Client: A tryptophan on a helix of the DUF488 domain-containing protein stands out in the site that this 76-residue minibinder covers.

The target sequence is: MTQILEVFTGRIQDWREWHNSDVLFYDITLKSGDRVFAPSAELLYPYKQGLINSREYGEIYYRLLRQRYRKDPEPFEWLIRQRRIALTCYCGHGKFCHRHLLKRPLRKLCEKEGILFIDRGEPQWQSPLVDPENRERRSGR

The starting binder is: NSEDKIQELLDKIENADDDDNEIKMKEIYKEMLNYFLNLKRKGKLTPEDMEIFLLLRRMFPGHRKEFDKALKKLQQ

Structure prediction before any mutation:
Amino acid sequence: MTQILEVFTGRIQDWREWHNSDVLFYDITLKSGDRVFAPSAELLYPYKQGLINSREYGEIYYRLLRQRYRKDPEPFEWLIRQRRIALTCYCGHGKFCHRHLLKRPLRKLCEKEGILFIDRGEPQWQSPLVDPENRERRSGR
Amino acid sequence: NSEDKIQELLDKIENADDDDNEIKMKEIYKEMLNYFLNLKRKGKLTPEDMEIFLLLRRMFPGHRKEFDKALKKLQQ
């Protein structure tokens, strides 16, 4: 029997839409989440200041994750043994964010451990007619 | 209601300055937990409120100990 990990990405602000109790809605941000999977301040702040680009950010982030895994693999091993997770941060849909980057090392670890990794993508909780009348709370947000 | 309160607190977290967050984050999480504890004390904690609390407990693994302490009080 093959163990499976289904991975979504999402925005923390969409928390109300994740009412399915069998999906682990998982905050991976520096300011509010599990710092094992968060960028360090030393990575995040220079990126926000424009001192490094997204390619450099990704390279540093992956190195950081490898270092953390070598020191303590347990949080990574625990995470890949969940059935369904949503990796979340505050960035908007389609924006560059470590939540999208984390999928790659998790997929590699799943392959090593014999876990079938399924990328479910990032759900968007809006109708095809995204206008103020259908989303009254948008104007008040 | 609980959804509106949580949305308010998440907005505070999102708007918090990244470089001095830790003390402010602790205060926001304390406010979050106290909101549910206050509902319990007043006899106004609904099953829906408990579902939201349990979601938040899963959502914020870095604060699991504080959520677990509050959970025990909510279940008494």
């Amino acid at each position: 029997m093959t163990q499976i990990l289904e991975v979504f990405t999402g925005r923390i602000q969409d928390w109300r839409e994740w009412h399915n109790s069998d999906v682990l809605f998982y905050d991976i941000t520096l300011k509010s989440g599990d710092r094992v999977f968060a960028p360090s301040a030393e990575l995040l702040y220079p990126y926000k200041q424009g001192l490094i680009n997204s390619r450099e950010y990704g390279e540093i982030y992956y190195r950081l994750l490898r270092q953390r895994y070598r020191k303590d693999p347990e949080p990574f091993e625990w995470l890949i043994r969940q059935r369904r997770i949503a990796l979340t941060c505050y960035c908007g849909h389609g924006k560059f964010c470590h939540r999208h980057l984390l999928k790659r090392p998790l997929r590699k670890l799943c392959e090593k451990e014999g876990i079938l990794f399924i990328d479910r993508g990032e759900p968007q909780w809006q109708s095809p007619l995204v206008d103020p009348e259908n989303r009254e709370r948008r104007s008040g947000r | 209601n609980s959804e509106d309160k949580i949305q308010e607190l998440l907005d505070k977290i999102e708007n918090a300055d990244d470089d001095d967050n830790e003390i402010k984050m602790k205060e926001i999480y304390k406010e979050m937990l106290n909101y549910f504890l206050n509902l319990k004390r007043k006899g106004k904690l609904t099953p829906e409120d408990m579902e939201i609390f349990l979601l938040l407990r899963r959502m914020f693994p870095g604060h699991r100990k504080e959520f677990d302490k509050a959970l025990k009080k909510l279940q008494q």

How do they fit together?

Consultant: All structures and outcomes here are computed predictions, with no binding measurements behind them. That tryptophan is the target's W15, surrounded by E3, I6, Q7 and L10 from binder helix 1, and L55 and M59 from helix 3. Further along helix 1, the binder meets the target's Q13, K31 and Y90.

Client: What does R58Q do in binder helix 3?

Consultant: The prediction is essentially unchanged. Glutamine rests against the target's L24 just as arginine does, so this contact appears not to need a positive charge. The starting design remains the current lead.

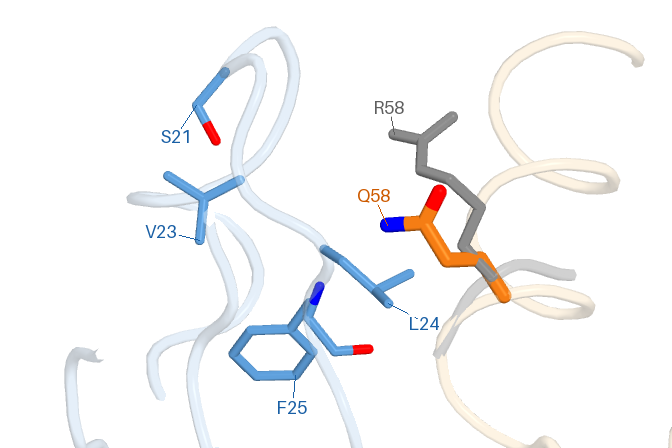
R58Q is shown with the old side chain in gray, the new one in orange, and target residues S21, V23, L24 and F25 in blue. Here and below, any dashes link polar atoms that lie close in one sampled model; the description keeps to bonds found in a majority of the models.

Client: And I13L, in helix 1?

Consultant: That is a predicted loss, so isoleucine stays. The binder's I13 lies against the target's Y90 and makes a backbone hydrogen bond to its K31. The leucine variant cannot be placed reliably. Both side chains are equally large and similarly greasy, which suggests that shape matters here.

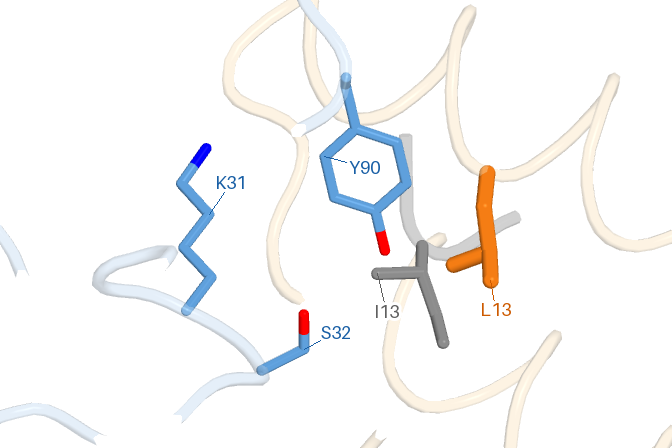
I13L is shown with target residues K31, S32 and Y90.

Client: What about its neighbour, E14D?

Consultant: The predicted effect is neutral, and the replacement is not kept. The shorter aspartate still hydrogen bonds to the target's Q13 and touches Y90. It gives up glutamate's packing against Q13 and the backbone hydrogen bond to the target's K31, apparently at little cost.

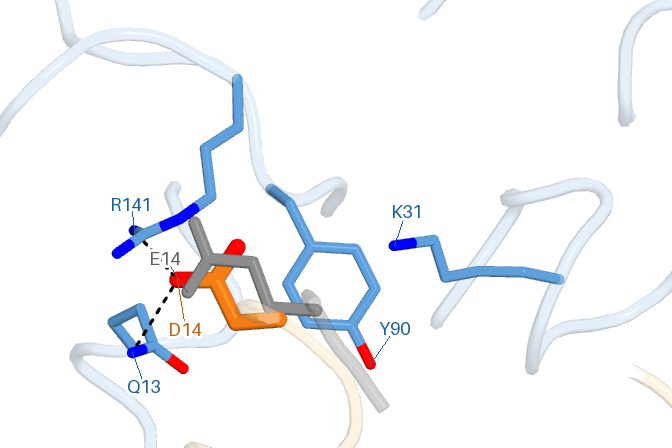
E14D is shown with target residues Q13, K31, Y90 and R141.

Client: How does L10I fare, also in helix 1?

Consultant: It brings a predicted gain and becomes the current lead. Leucine touches the target's I12 and W15, while isoleucine touches only W15, so the contacts alone don't explain the improvement. Branching closer to the backbone may suit the space beside the tryptophan ring.

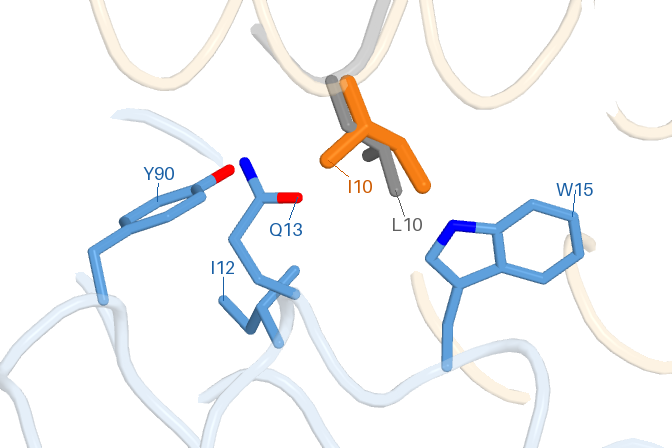
L10I is shown with target residues I12, Q13, W15 and Y90.

Client: And I10K at that same position?

Consultant: A large predicted loss follows, and I10 stays. Isoleucine offers the target's W15 a nonpolar surface, whereas with lysine no dependable binding arrangement emerges. A likely reason is the cost of burying a charge at a spot that accepts both leucine and isoleucine.

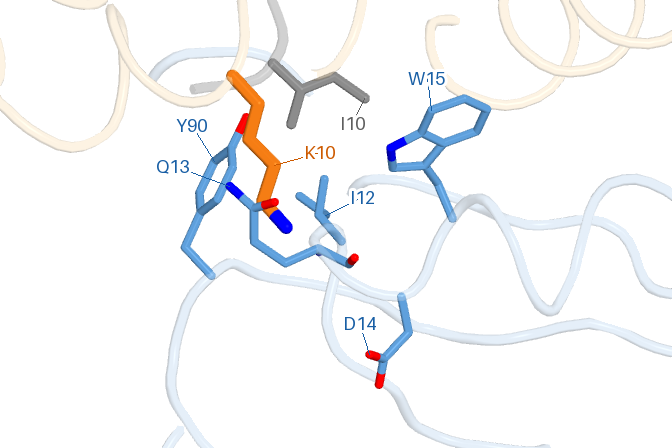
The I10K variant is laid onto the earlier design's pose, with target residues I12, Q13, D14, W15 and Y90.

Client: What happens with M59N in helix 3?

Consultant: The predicted effect is strongly negative. The binder's M59 nestles among the target's I12, W15 and F25, while its backbone hydrogen bonds to that of the target's D27. With asparagine, the binder's placement becomes uncertain. A short, polar side chain probably cannot fill this hydrophobic pocket, and methionine is retained.

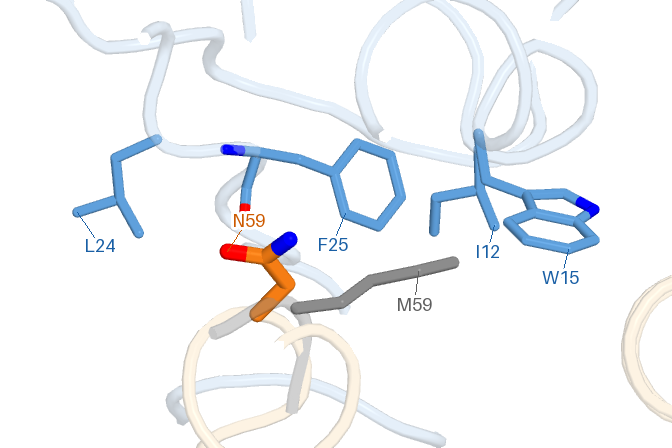
M59N is shown with target residues I12, W15, L24 and F25.

Client: What about N21D, in the loop after helix 1?

Consultant: It gives a predicted loss and is dropped. Neither residue holds a steady contact with the target in this comparison. Elsewhere, binder Y29 gains packing against target S32, but binder E3 loses its salt bridge to target R16, and binder Q7 its hydrogen bonds to target Q13 and R16. The added charge may shift the binder, though nothing local explains how.

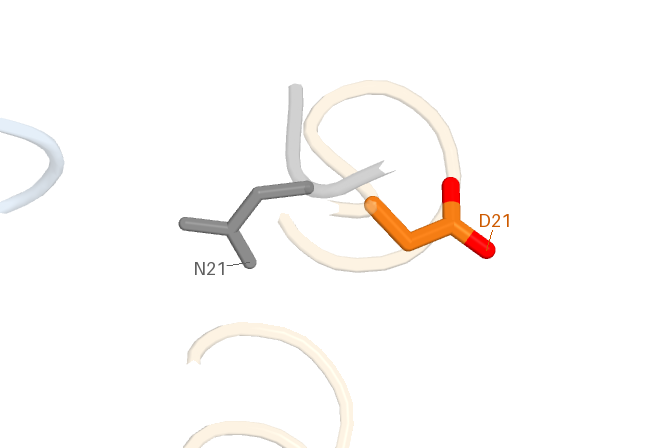
N21D is shown with the old binder laid onto the new pose and no target residue near enough to draw.

Client: And Y29F, in helix 2?

Consultant: There is no appreciable predicted change, so tyrosine remains. Removing its hydroxyl removes a hydrogen bond to the backbone of the target's S32, but the phenylalanine ring leans on that serine instead. That hydrogen bond looks dispensable.

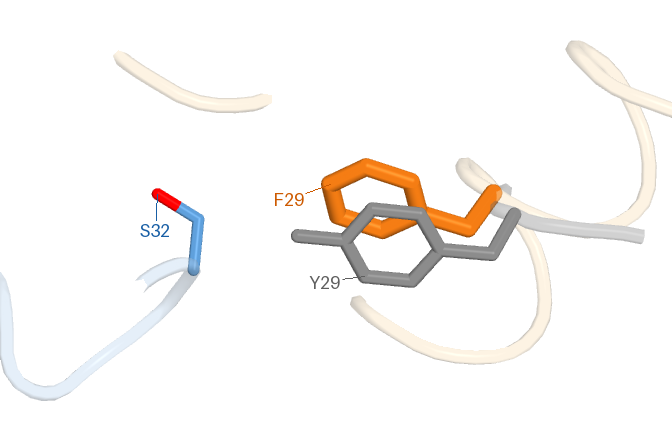
Y29F is shown with target residue S32.

Client: How does the trial of M59Y come out?

Consultant: It ends in a large predicted loss. Methionine's fit against the target's I12, W15 and F25 gives way to a complex with no trustworthy geometry. Taken with asparagine, this suggests a pocket suited to a flexible, nonpolar chain, where tyrosine is too bulky, rigid or polar. M59 stays.

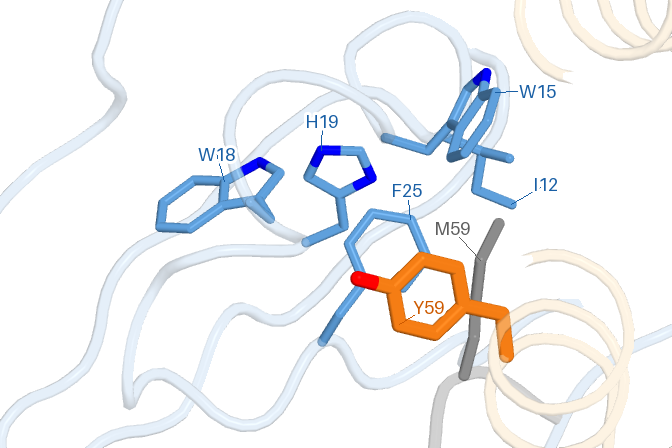
M59Y is shown with target residues I12, W15, W18, H19 and F25.

Client: What if I6N and I13Q come together in helix 1?

Consultant: Their predicted effect is sharply negative, and neither is kept. In the current lead, binder I6 covers target W15, and binder I13 touches target K31 and Y90. With both made polar, the binder finds no convincing position. Lost hydrophobic contact is a plausible cause, but the blame cannot be divided between them.

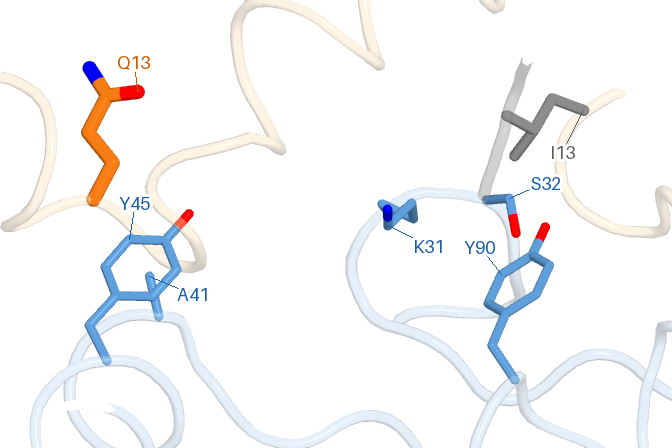
I13Q is shown with the variant laid onto the earlier design's pose, beside target residues K31, S32, A41, Y45 and Y90.

Client: And Q7M, on the same helix?

Consultant: The predicted loss is large, so glutamine stays. The binder's Q7 hydrogen bonds to the target's Q13, W15 and R16, and the methionine variant has no reliable pose. Methionine has similar reach but lacks the amide's donor and acceptor, so this edge of the tryptophan site seems to need polar chemistry.

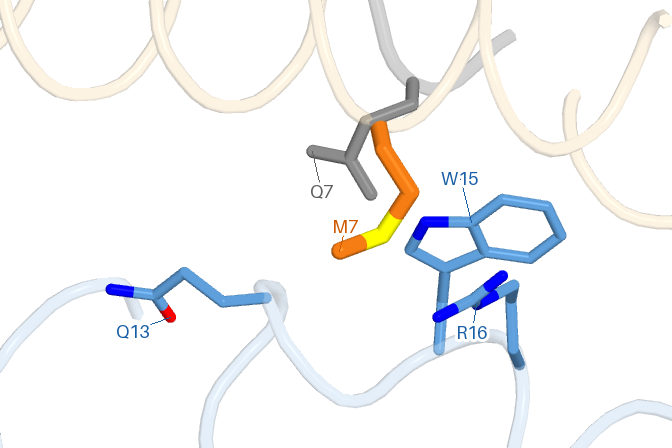
Q7M is shown with target residues Q13, W15 and R16.

Client: What does I13L do when paired with E14N?

Consultant: The pair has a negative predicted effect and is set aside. Both positions still touch the target's Y90, but their backbone hydrogen bonds to its K31 vanish, as does the bond from position 14 to its Q13. Other contacts rearrange: binder E3 reaches target H19, for instance, while binder D11 lets go of target Q13. Since I13L is unfavorable alone, E14N need not be responsible.

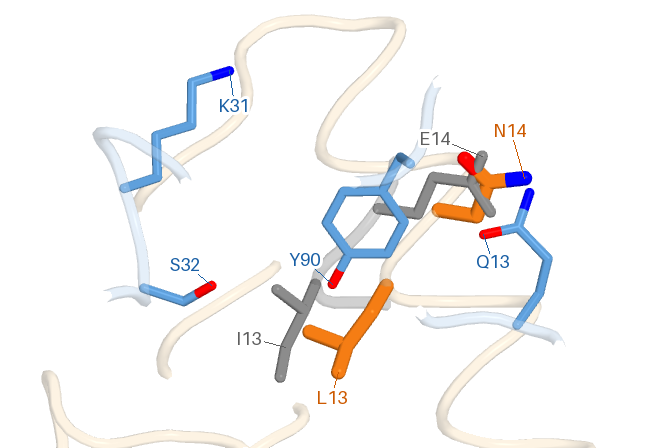
E14N and I13L are shown with target residues Q13, K31, S32 and Y90.

Client: How about I6L?

Consultant: The prediction holds level, and the current lead keeps I6. Leucine covers the target's W15 as isoleucine does, and binder I10 picks up contacts with target I12 and Q13. Position 6 appears to accept either hydrophobic shape.

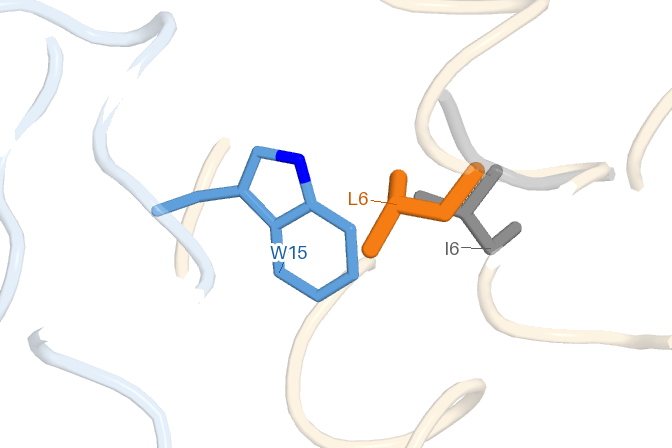
I6L is shown with target residue W15.

Client: What comes of L55F, in helix 3?

Consultant: A large predicted gain makes this the current lead. Leucine reaches the target's W15 and H19; phenylalanine keeps both and adds W18 and F25. Its broad ring probably fills this aromatic hollow more completely. Helix 1 also adjusts: binder E3 hydrogen bonds to target H19 and binder D17 meets target Y90, while binder D11 and I13 lose their respective bonds to target Q13 and K31.

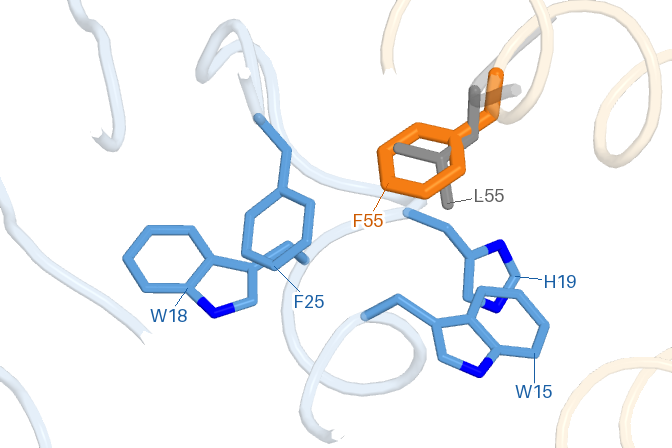
L55F is shown with target residues W15, W18, H19 and F25.

Client: And I13W with D17Y, toward the end of helix 1?

Consultant: Together they cause a large predicted loss and are discarded. Both new rings touch the target's Y90, as the old side chains do, and the tryptophan adds a hydrogen bond to it and contact with target S32. Meanwhile, binder Y29 loses its own bond to Y90. Crowding is possible, but the contacts don't account for so steep a drop or single out either replacement.

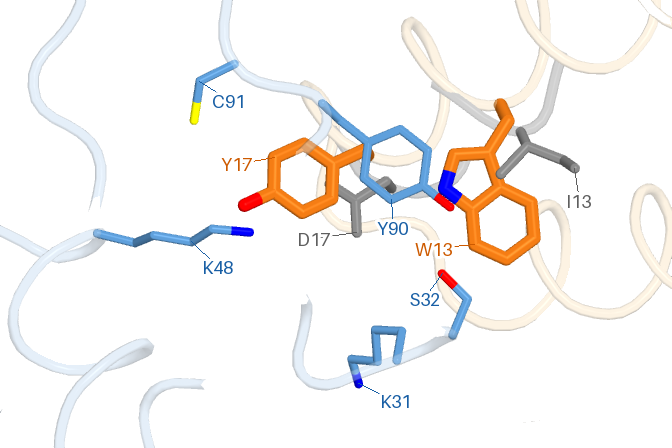
D17Y and I13W are shown with target residues K31, S32, K48, Y90 and C91.

Client: What does D20G do in the loop that follows?

Consultant: It makes little predicted difference and is not carried forward. Aspartate forms a salt bridge with the target's K48, whereas glycine only grazes its K31. Salt bridges exposed to water often contribute little, which may be the case here.

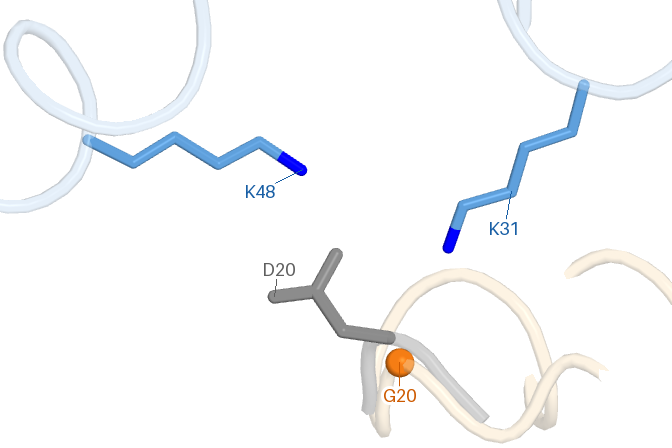
D20G is shown with target residues K31 and K48.

Client: How do E14K and D17N fare together?

Consultant: The predicted effect is positive, and both join the current lead. Lysine lies against the target's Q13 and Y90 without glutamate's hydrogen bond to Q13, and asparagine preserves aspartate's contact with Y90. Binder I10 also gains contact with target Q13. Removing negative charge near Y90 may help, though neither replacement is tested alone.

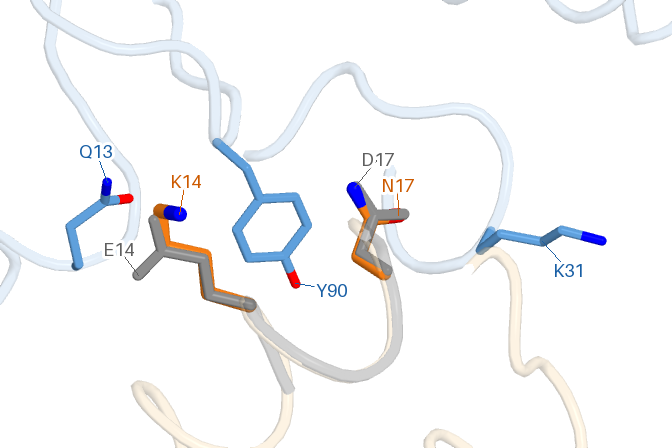
E14K and D17N are shown with target residues Q13, K31 and Y90.

Client: And K14V?

Consultant: The predicted outcome is about even, so lysine stays. Valine touches the same target residues, Q13 and Y90, while binder D20 gains a salt bridge to target K31 and binder M25 reaches Y90. A positive charge at position 14 therefore seems unnecessary.

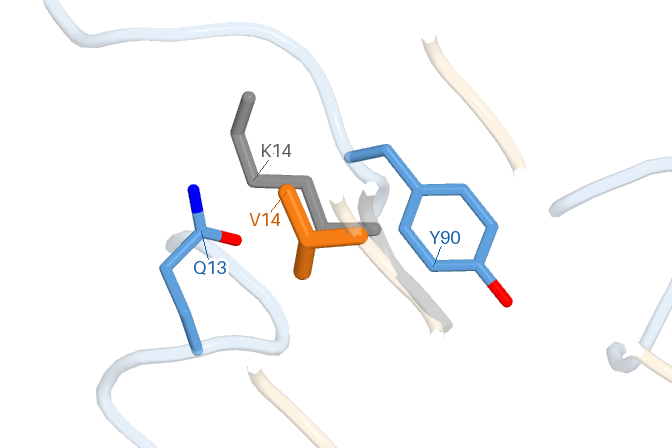
K14V is shown with target residues Q13 and Y90.

Client: What about F60Y, in the loop after helix 3?

Consultant: This trial shows a predicted loss, and phenylalanine stays. It touches the target's I12 and D27, whereas tyrosine trades I12 for S32. Among other shifts, binder M59 loses contact with target W15, and binder Y29 its hydrogen bond to target Y90. The hydroxyl may draw the ring away from the hydrophobic patch and disturb its neighbour.

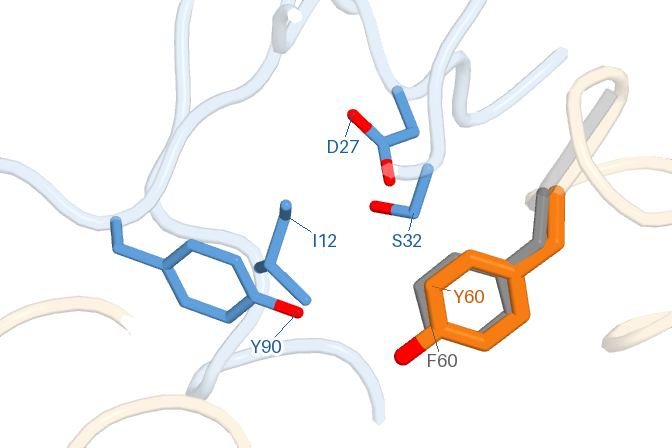
F60Y is shown with target residues I12, D27, S32 and Y90.

Client: Which variant ranks highest overall?

Consultant: The one carrying L10I, E14K, D17N and L55F, which shows a large predicted gain over the start and a confidently modelled interface.

Its sequence is: NSEDKIQELIDKIKNANDDDNEIKMKEIYKEMLNYFLNLKRKGKLTPEDMEIFLFLRRMFPGHRKEFDKALKKLQQ

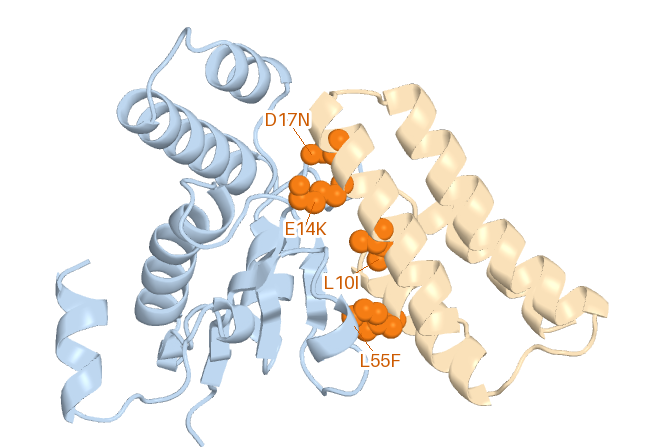
The whole final complex is shown with the target in pale blue, the binder in pale orange, and side chains that differ from the start as orange spheres.

Client: So what does this target want from a binder?

Consultant: The predictions favor a hydrophobic collar around the target's W15: isoleucine or leucine at binder position 6, isoleucine at 10, phenylalanine at 55 and methionine at 59, with phenylalanine at 60 against the target's I12. They also favor glutamine at 7 to supply hydrogen bonds at the rim. Near the target's Y90, they prefer isoleucine at binder position 13, and lysine or valine at 14 alongside asparagine at 17. Binder positions 20, 29 and 58 tolerate the replacements tried.

They argue against lysine at binder position 10, asparagine or tyrosine at 59, methionine at 7, leucine at 13, aspartate at 21 and a hydroxyl on the ring at 60. Polar residues at 6 and 13 together, or large rings at 13 and 17 together, also fare poorly. Added bulk is predicted to pay at position 55, where the target's aromatic residues can enclose it.